# Editing an antibody against an archaeal heavy-metal-associated domain

The target, a heavy-metal-associated domain-containing protein from Archaea: MDHVVHQLQITGMSCGGCSSRLKGVLENHPEVLAADVSHSTDSGTITTSENISVQEVMTVIENAGFSASQ

The starting antibody Fv: VH: QVQLQQSGPELVRPGASVKMSCKASGYTITDHYTHWVKQRPGQALEWIGMIDGDSGYTTLNQKFRGKATLNVDKSSNTAYMQLSSLTSEDSAVYYCAREDGVLDYWGQGTTLTVSS VL: DIQMTQSPASLSASVGETVTITCRASENIYGVLTWYQQKQGKSPQLLVYNAKKLAEGVPSRFSGSGSGTQFSLKINSLQPEDFGGYFCQHLGALPSTFGGGTKLEVK

Structure prediction before any mutation:
């Protein structure tokens, strides 16, 4: 199975608890294999299948109340 | 031991404003979002919004834009909500809650009664 | 906004019975669903998060299930302390919304 790794800047995660919610939202998405998000570096590494674009990943993040950029 | 202690009940007249508090203990408020929720009898709970305890950045439910204002005072480890232009529809119990992945700890609630 | 439809609104049961409460989301929330217990006059208490995970200290007679848009809270062998209010919430997209609640009463 091939997967895609996305490196994103993610702001609005003020704490570990805030990054935990975003991790849960991302990892509950069926096309997301893993999400490693960090409030201390304002970043995330999201591993997905080939069936979802980085723009779709960024939309999930923004709908949860955070800001994402490439 | 995590606790959120909310300010006492308020009885106010229509058209006034009220500011209620939510004091955190057992954790540092700057490390979490604090959420605010409205509860009226016979109705579903309504999410008012959340505030980033560190930056003060606020995200409000559109339904409460212009009604609710959220603030944090880092030095007192306390979140605040102000409700303006009060009407009888604002009579409710208001909760604050800590976000740690989920809303895991809730304050005891502040009862607001708007009466002419 | 994602609407949460909770049923039933009220439910009568006896101690020892098994009951199920449901919440349906208008859109896929991917299991980002939380269940709370709320006794009259008290603040909500967390029971289940991420649809299926029990919060610390919650008895194993409680269980959550579901995915996508359909979710359930099951209470096996009801105890006297289980009577009260229950509601769901999603927190996967803003604004967050709540189910209308279920009042569980002793028969």

The site includes the target's Gly12–Cys15 loop, a helical stretch from Gly16 to Asn28, the following His29 and Pro30, and a helix-and-loop patch around Asn63–Gly65. Numbering is sequential along each chain, and residues without a chain label are the target's. Every structure and binding effect here is predicted by computation, not measured.

## Step 1

What happens with heavy-chain G101R in CDR-H3 and light-chain L94F in CDR-L3?

Prediction: computed binding goes down sharply. Heavy-chain Gly101 originally hydrogen-bonds to Gly17, backbone to backbone, while light-chain Leu94 does likewise with Asn63 and rests against Ala64 and Gly65. The bulkier variant has no reliable pose, and either edit could be responsible.

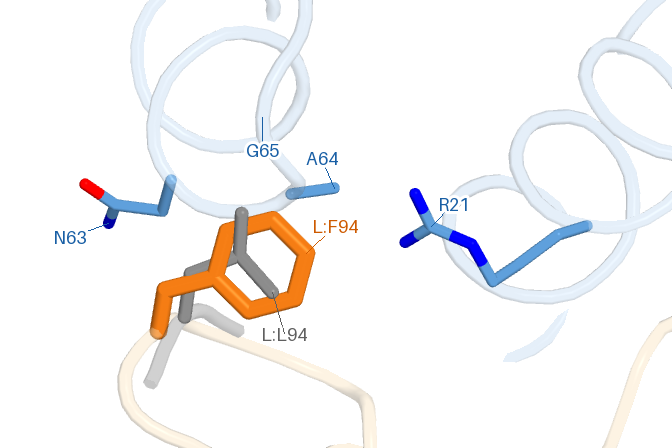
Light-chain L94F, old side chain gray and new orange, with target Arg21, Asn63, Ala64 and Gly65 in blue. The close-ups each come from a single predicted structure, whose polar contacts are dashed; the text follows the consensus of the predictions, so the two can differ.

## Step 2

How does heavy-chain D54H in CDR-H2 fare with light-chain G92I and L94N in CDR-L3?

Prediction: this is a far poorer predicted binder, with no dependable placement. Originally, heavy-chain Asp54 grazes Ser14, and light-chain Gly92 grazes Val25, Asn63 and Ala64. Polar asparagine may replace leucine's packing badly, but the edits cannot be separated.

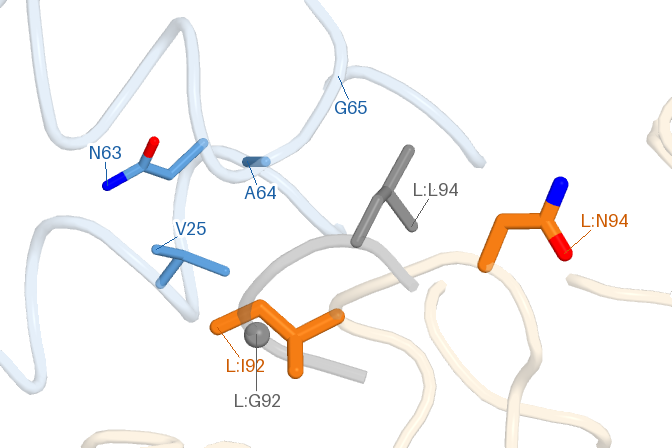
Light-chain G92I and L94N near target Val25, Asn63, Ala64 and Gly65.

## Step 3

What does heavy-chain G101R do alone?

Prediction: computed binding barely changes, and the start remains the running best. Arginine trades the Gly17 bond for a backbone hydrogen bond and packing at Ser20. This tolerance suggests that step 1's loss involves light-chain L94F, alone or in combination.

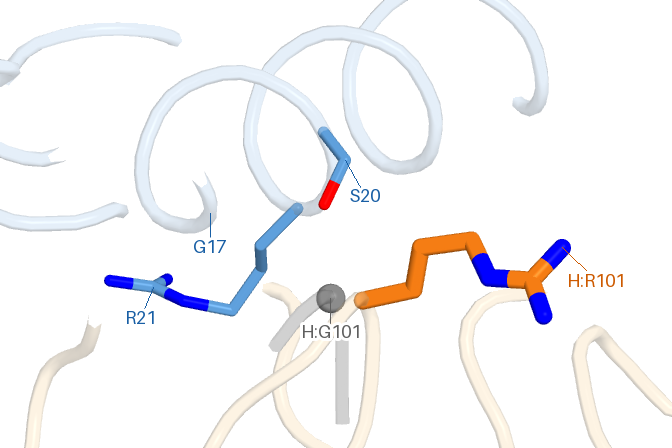
Heavy-chain G101R beside target Gly17, Ser20 and Arg21.

## Step 4

What about heavy-chain G101H with light-chain L91A in CDR-L3?

Prediction: predicted affinity is about the same, so neither edit is kept. Histidine also leaves Gly17 to hydrogen-bond with Ser20. Light-chain Leu91 packs against Arg21, whereas the shorter alanine only brushes Arg21 and Val25. A gain might be masking a loss.

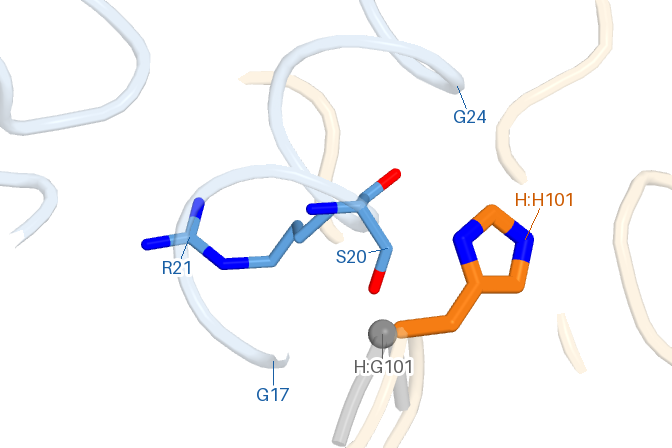
Heavy-chain G101H with target Gly17, Ser20, Arg21 and Gly24.

## Step 5

What follows from heavy-chain D52N in CDR-H2 together with G101D?

Prediction: the pair is predicted to boost binding and becomes the running best. Heavy-chain Asp52 hydrogen-bonds to Ser14; asparagine, whose amide can donate a hydrogen bond, engages the Gly12 backbone instead. Heavy-chain Asp101 gives up the Gly17 bond and lies against Ser20. Neither edit can take sole credit.

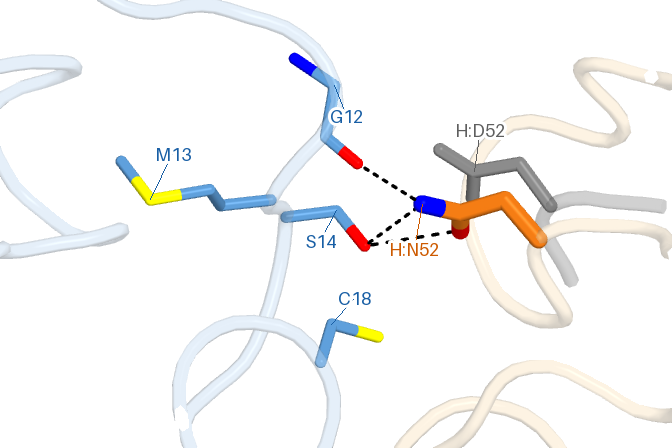
Heavy-chain D52N beside target Gly12, Met13, Ser14 and Cys18.

## Step 6

How do light-chain G31N and V32F affect CDR-L1?

Prediction: predicted affinity is much lower. In the running best, light-chain Gly31 skims Asn28, and Val32 of the same chain nestles against Val25 and Asn28. Larger residues may crowd this helix, though the variant's pose is too uncertain to tell.

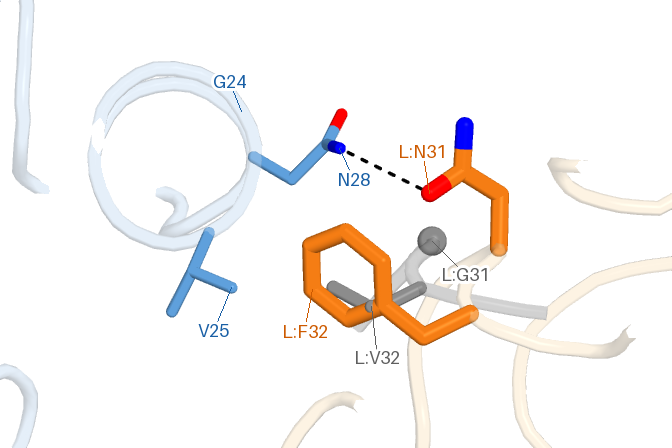
Light-chain V32F and G31N near target Gly24, Val25 and Asn28.

## Step 7

What comes of heavy-chain Y33R in CDR-H1 and E99I in CDR-H3?

Prediction: computed binding goes down steeply, and no trustworthy pose emerges. Heavy-chain Tyr33 packs on Cys18 and hydrogen-bonds to the Gly12 backbone, while heavy-chain Glu99 lies against Arg21 in a salt bridge. Removing that negative charge while adding a positive one plausibly makes Arg21 harder to accommodate.

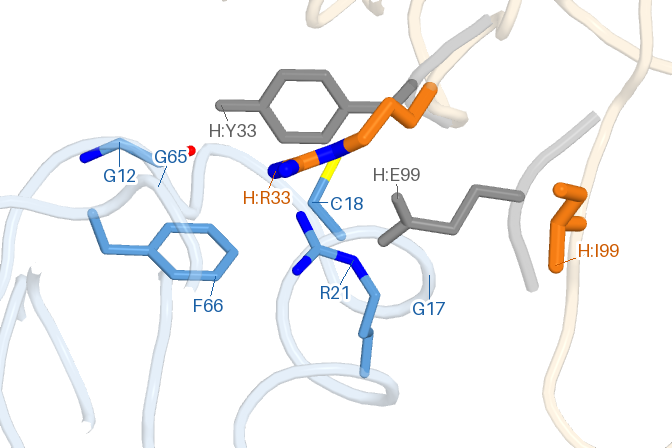
Heavy-chain Y33R and E99I, laid onto the earlier pose, with target Gly12, Cys18 and Arg21.

## Step 8

What if light-chain V32S and L94G are combined?

Prediction: they are predicted to diminish binding greatly, leaving no convincing pose. Serine and glycine strip away hydrophobic side chains that cover Val25 and Asn28, and Ala64 and Gly65, respectively. Lost packing is a likely cause, at either position or both.

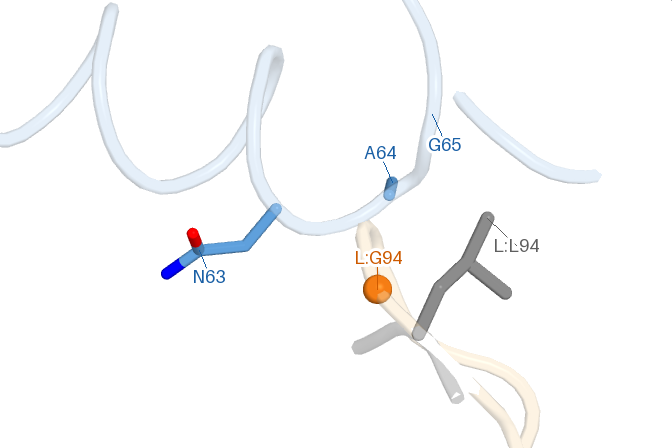
Light-chain L94G, laid onto the earlier pose, beside target Asn63, Ala64 and Gly65.

## Step 9

What is the effect of heavy-chain H32G in CDR-H1?

Prediction: predicted affinity is lower. Histidine lightly touches Cys15, Gly17 and Cys18; glycine lightly touches Ser14, Cys15 and Cys18. Such faint contacts explain little, although glycine might loosen the antibody loop.

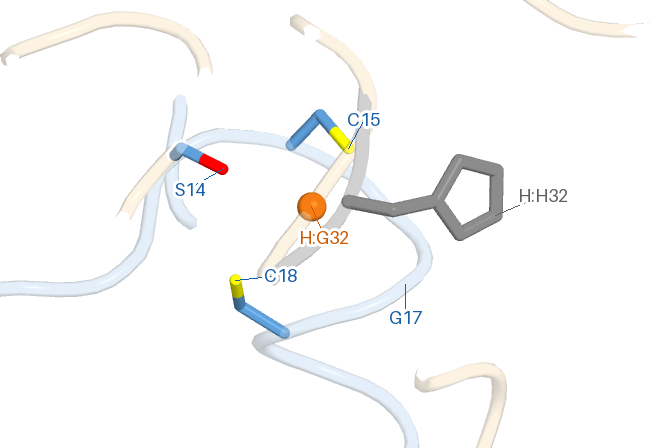
Heavy-chain H32G near target Ser14, Cys15, Gly17 and Cys18.

## Step 10

Where do heavy-chain T30I in CDR-H1 and D54P in CDR-H2 lead?

Prediction: the result is a poorer predicted binder. Threonine's glancing contact with Cys15 and aspartate's with Ser14 give way to no consistent contact at all. Proline's restricted backbone could reshape CDR-H2, but that is conjecture.

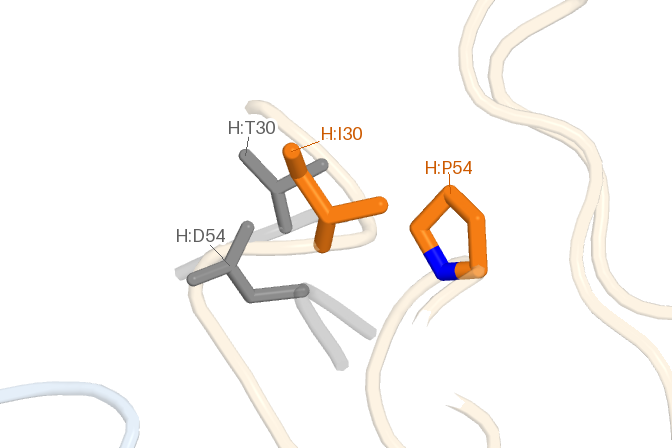
Heavy-chain D54P and T30I, with the old binder laid onto the new pose and no target residue close enough to draw.

## Step 11

How does heavy-chain H32T combine with D101F?

Prediction: computed binding goes down. Threonine, like histidine, only skims the region around Cys15 and Cys18. Phenylalanine exchanges aspartate's Ser20 contact for packing on Arg21 and Gly24. Step 9 casts suspicion on losing the histidine ring, without clearing phenylalanine.

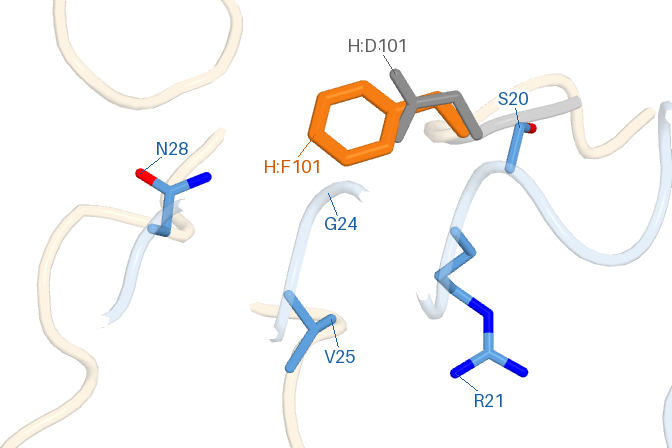
Heavy-chain D101F along target Ser20, Arg21, Gly24, Val25 and Asn28.

## Step 12

And heavy-chain T30S with D101Y?

Prediction: predicted affinity is higher, and both edits join the running best. Serine keeps threonine's light touch on Cys15. Tyrosine retains packing on Ser20, adds a backbone hydrogen bond there, and extends over Arg21 and Gly24, where the absence of a side chain leaves room for a ring. Heavy-chain Asp31 also gains a backbone bond with Gly17. The broader coverage probably helps, though tyrosine is not tested alone.

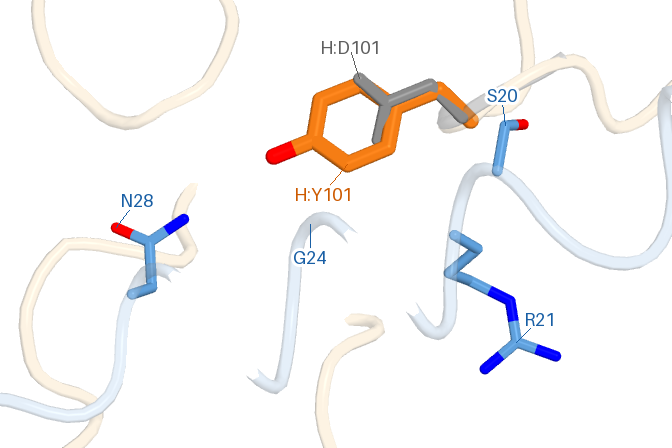
Heavy-chain D101Y along target Ser20, Arg21, Gly24 and Asn28.

## Step 13

What do heavy-chain Y57W in CDR-H2 and light-chain L91I and L94I produce?

Prediction: computed binding holds roughly level, so the running best stands. The heavy-chain ring shifts its faint contact from Gly65 to Ser67, and heavy-chain Met50 now packs on Arg21. Light-chain Ile91 preserves the Arg21 packing, while light-chain Ile94 keeps Asn63 and Ala64 but loses packing on Gly65. Similar size and hydrophobicity may explain the tolerance for isoleucine.

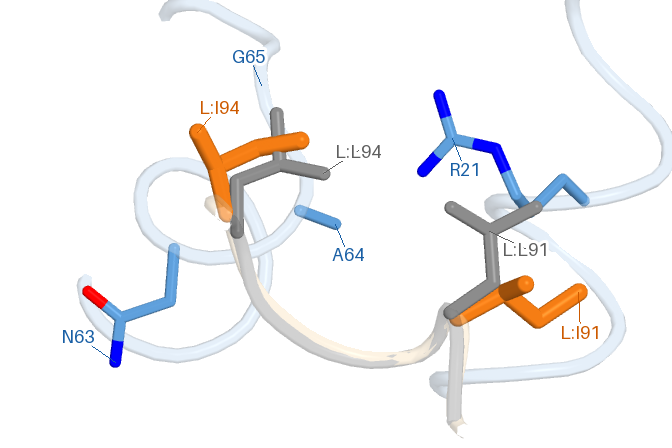
Light-chain L94I and L91I with target Arg21, Asn63, Ala64 and Gly65.

## Step 14

What does light-chain G92Y do by itself?

Prediction: it makes a better predicted binder and is carried forward. Where glycine only grazes Val25, Asn63 and Ala64, tyrosine packs against Val25. Light-chain Tyr30 gains packing on Asn28, while heavy-chain Tyr101 loses it on Arg21. Covering the hydrophobic valine is the likely benefit. Bulk alone may not suffice, given step 2's isoleucine, although other edits confound that comparison.

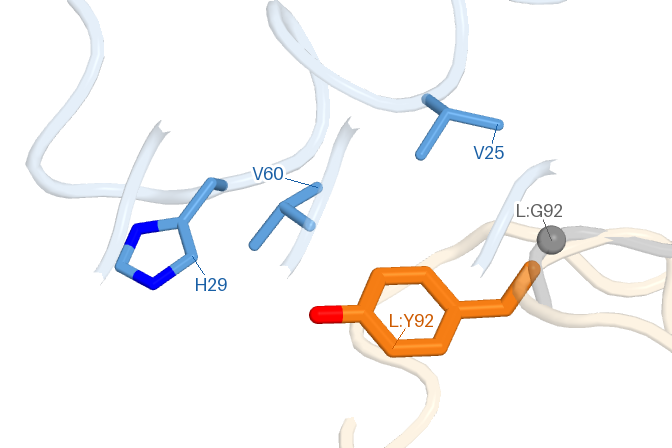
Light-chain G92Y near target Val25, His29 and Val60.

## Step 15

How do heavy-chain H32W and D54G fare with light-chain L91I?

Prediction: computed binding goes up, and the running best takes all three. Tryptophan turns histidine's light contact with Gly17 into packing. Glycine only brushes Ser14 and Cys15, whereas the aspartate by now packs on Cys15. Isoleucine maintains the Arg21 contact.

Neighbouring heavy-chain residues rearrange. Asp31 gains a backbone bond with Cys18, and Asn52 trades a Ser14 bond for one to the Met13 backbone, plus packing on Cys18. Tyr33 loses its Gly12 bond, and Tyr101 its Ser20 packing. A better fit around the target's cysteines is plausible, but no single edit is isolated.

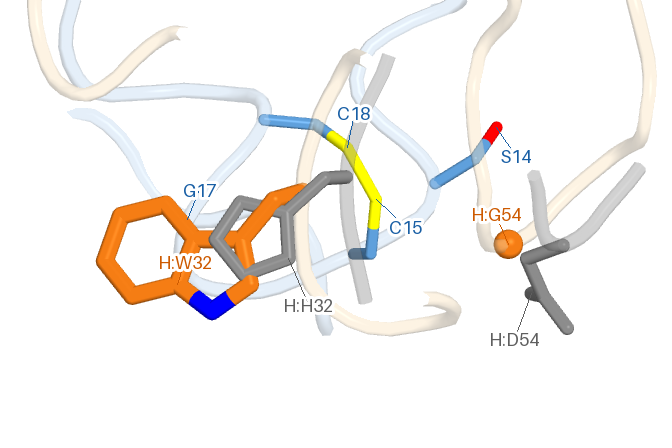
Heavy-chain H32W and D54G around target Ser14, Cys15, Gly17 and Cys18.

## Step 16

What results from heavy-chain M50L in CDR-H2 and light-chain Y92K?

Prediction: predicted affinity is far lower. Leucine, like methionine, just grazes Arg21. Lysine replaces tyrosine's Val25 packing with faint contacts to Val25 and Ala64, and the neighbouring heavy-chain changes of step 15 reverse. Swapping a ring for a charge beside hydrophobic residues probably hurts, though M50L may contribute.

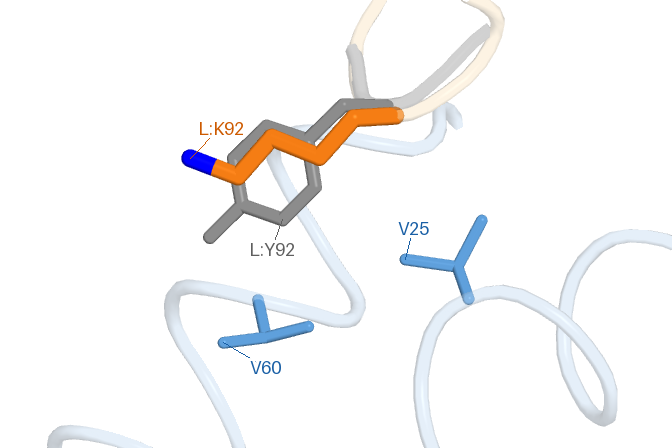
Light-chain Y92K near target Val25 and Val60.

## The resulting design

The overall best comes from step 15 and is a far better predicted binder than the start, with a confidently modelled interface. It carries heavy-chain T30S, H32W, D52N, D54G and G101Y, and light-chain L91I and G92Y.

Its sequences: VH: QVQLQQSGPELVRPGASVKMSCKASGYTISDWYTHWVKQRPGQALEWIGMINGGSGYTTLNQKFRGKATLNVDKSSNTAYMQLSSLTSEDSAVYYCAREDYVLDYWGQGTTLTVSS VL: DIQMTQSPASLSASVGETVTITCRASENIYGVLTWYQQKQGKSPQLLVYNAKKLAEGVPSRFSGSGSGTQFSLKINSLQPEDFGGYFCQHIYALPSTFGGGTKLEVK

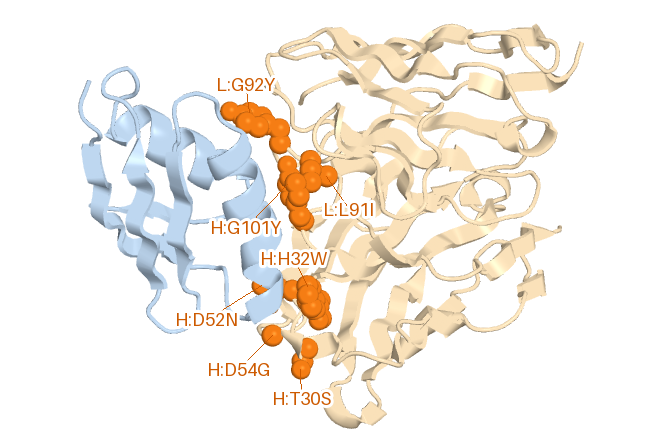
The final complex, target pale blue and binder pale orange, with side chains that differ from the start as orange spheres.

## What this target wants

The predictions favor aromatic rings along the target's helix: heavy-chain Trp32 on Gly17, Tyr33 on Cys18 and Tyr101 over Arg21 and Gly24, with light-chain Tyr92 on Val25. Light-chain Tyr92 has the cleanest support, since it is tested alone.

The favored design answers Arg21 with acidic heavy-chain Glu99 and aliphatic light-chain Ile91. Heavy-chain Asn52 hydrogen-bonds to the Gly12–Met13 backbone, and heavy-chain Asp31 pairs its backbone with Gly17 and Cys18. On the light chain, the predictions favor keeping compact Val32 against Val25 and Asn28, and leucine or isoleucine at position 94 beside Asn63 and Ala64.

They disfavor glycine at heavy-chain position 32. They also disfavor combinations that remove heavy-chain Tyr33 and Glu99, resize light-chain Val32, put lysine at light-chain position 92, or place an aromatic, polar or tiny residue at light-chain position 94. Those warnings come from grouped edits, so individual blame remains uncertain.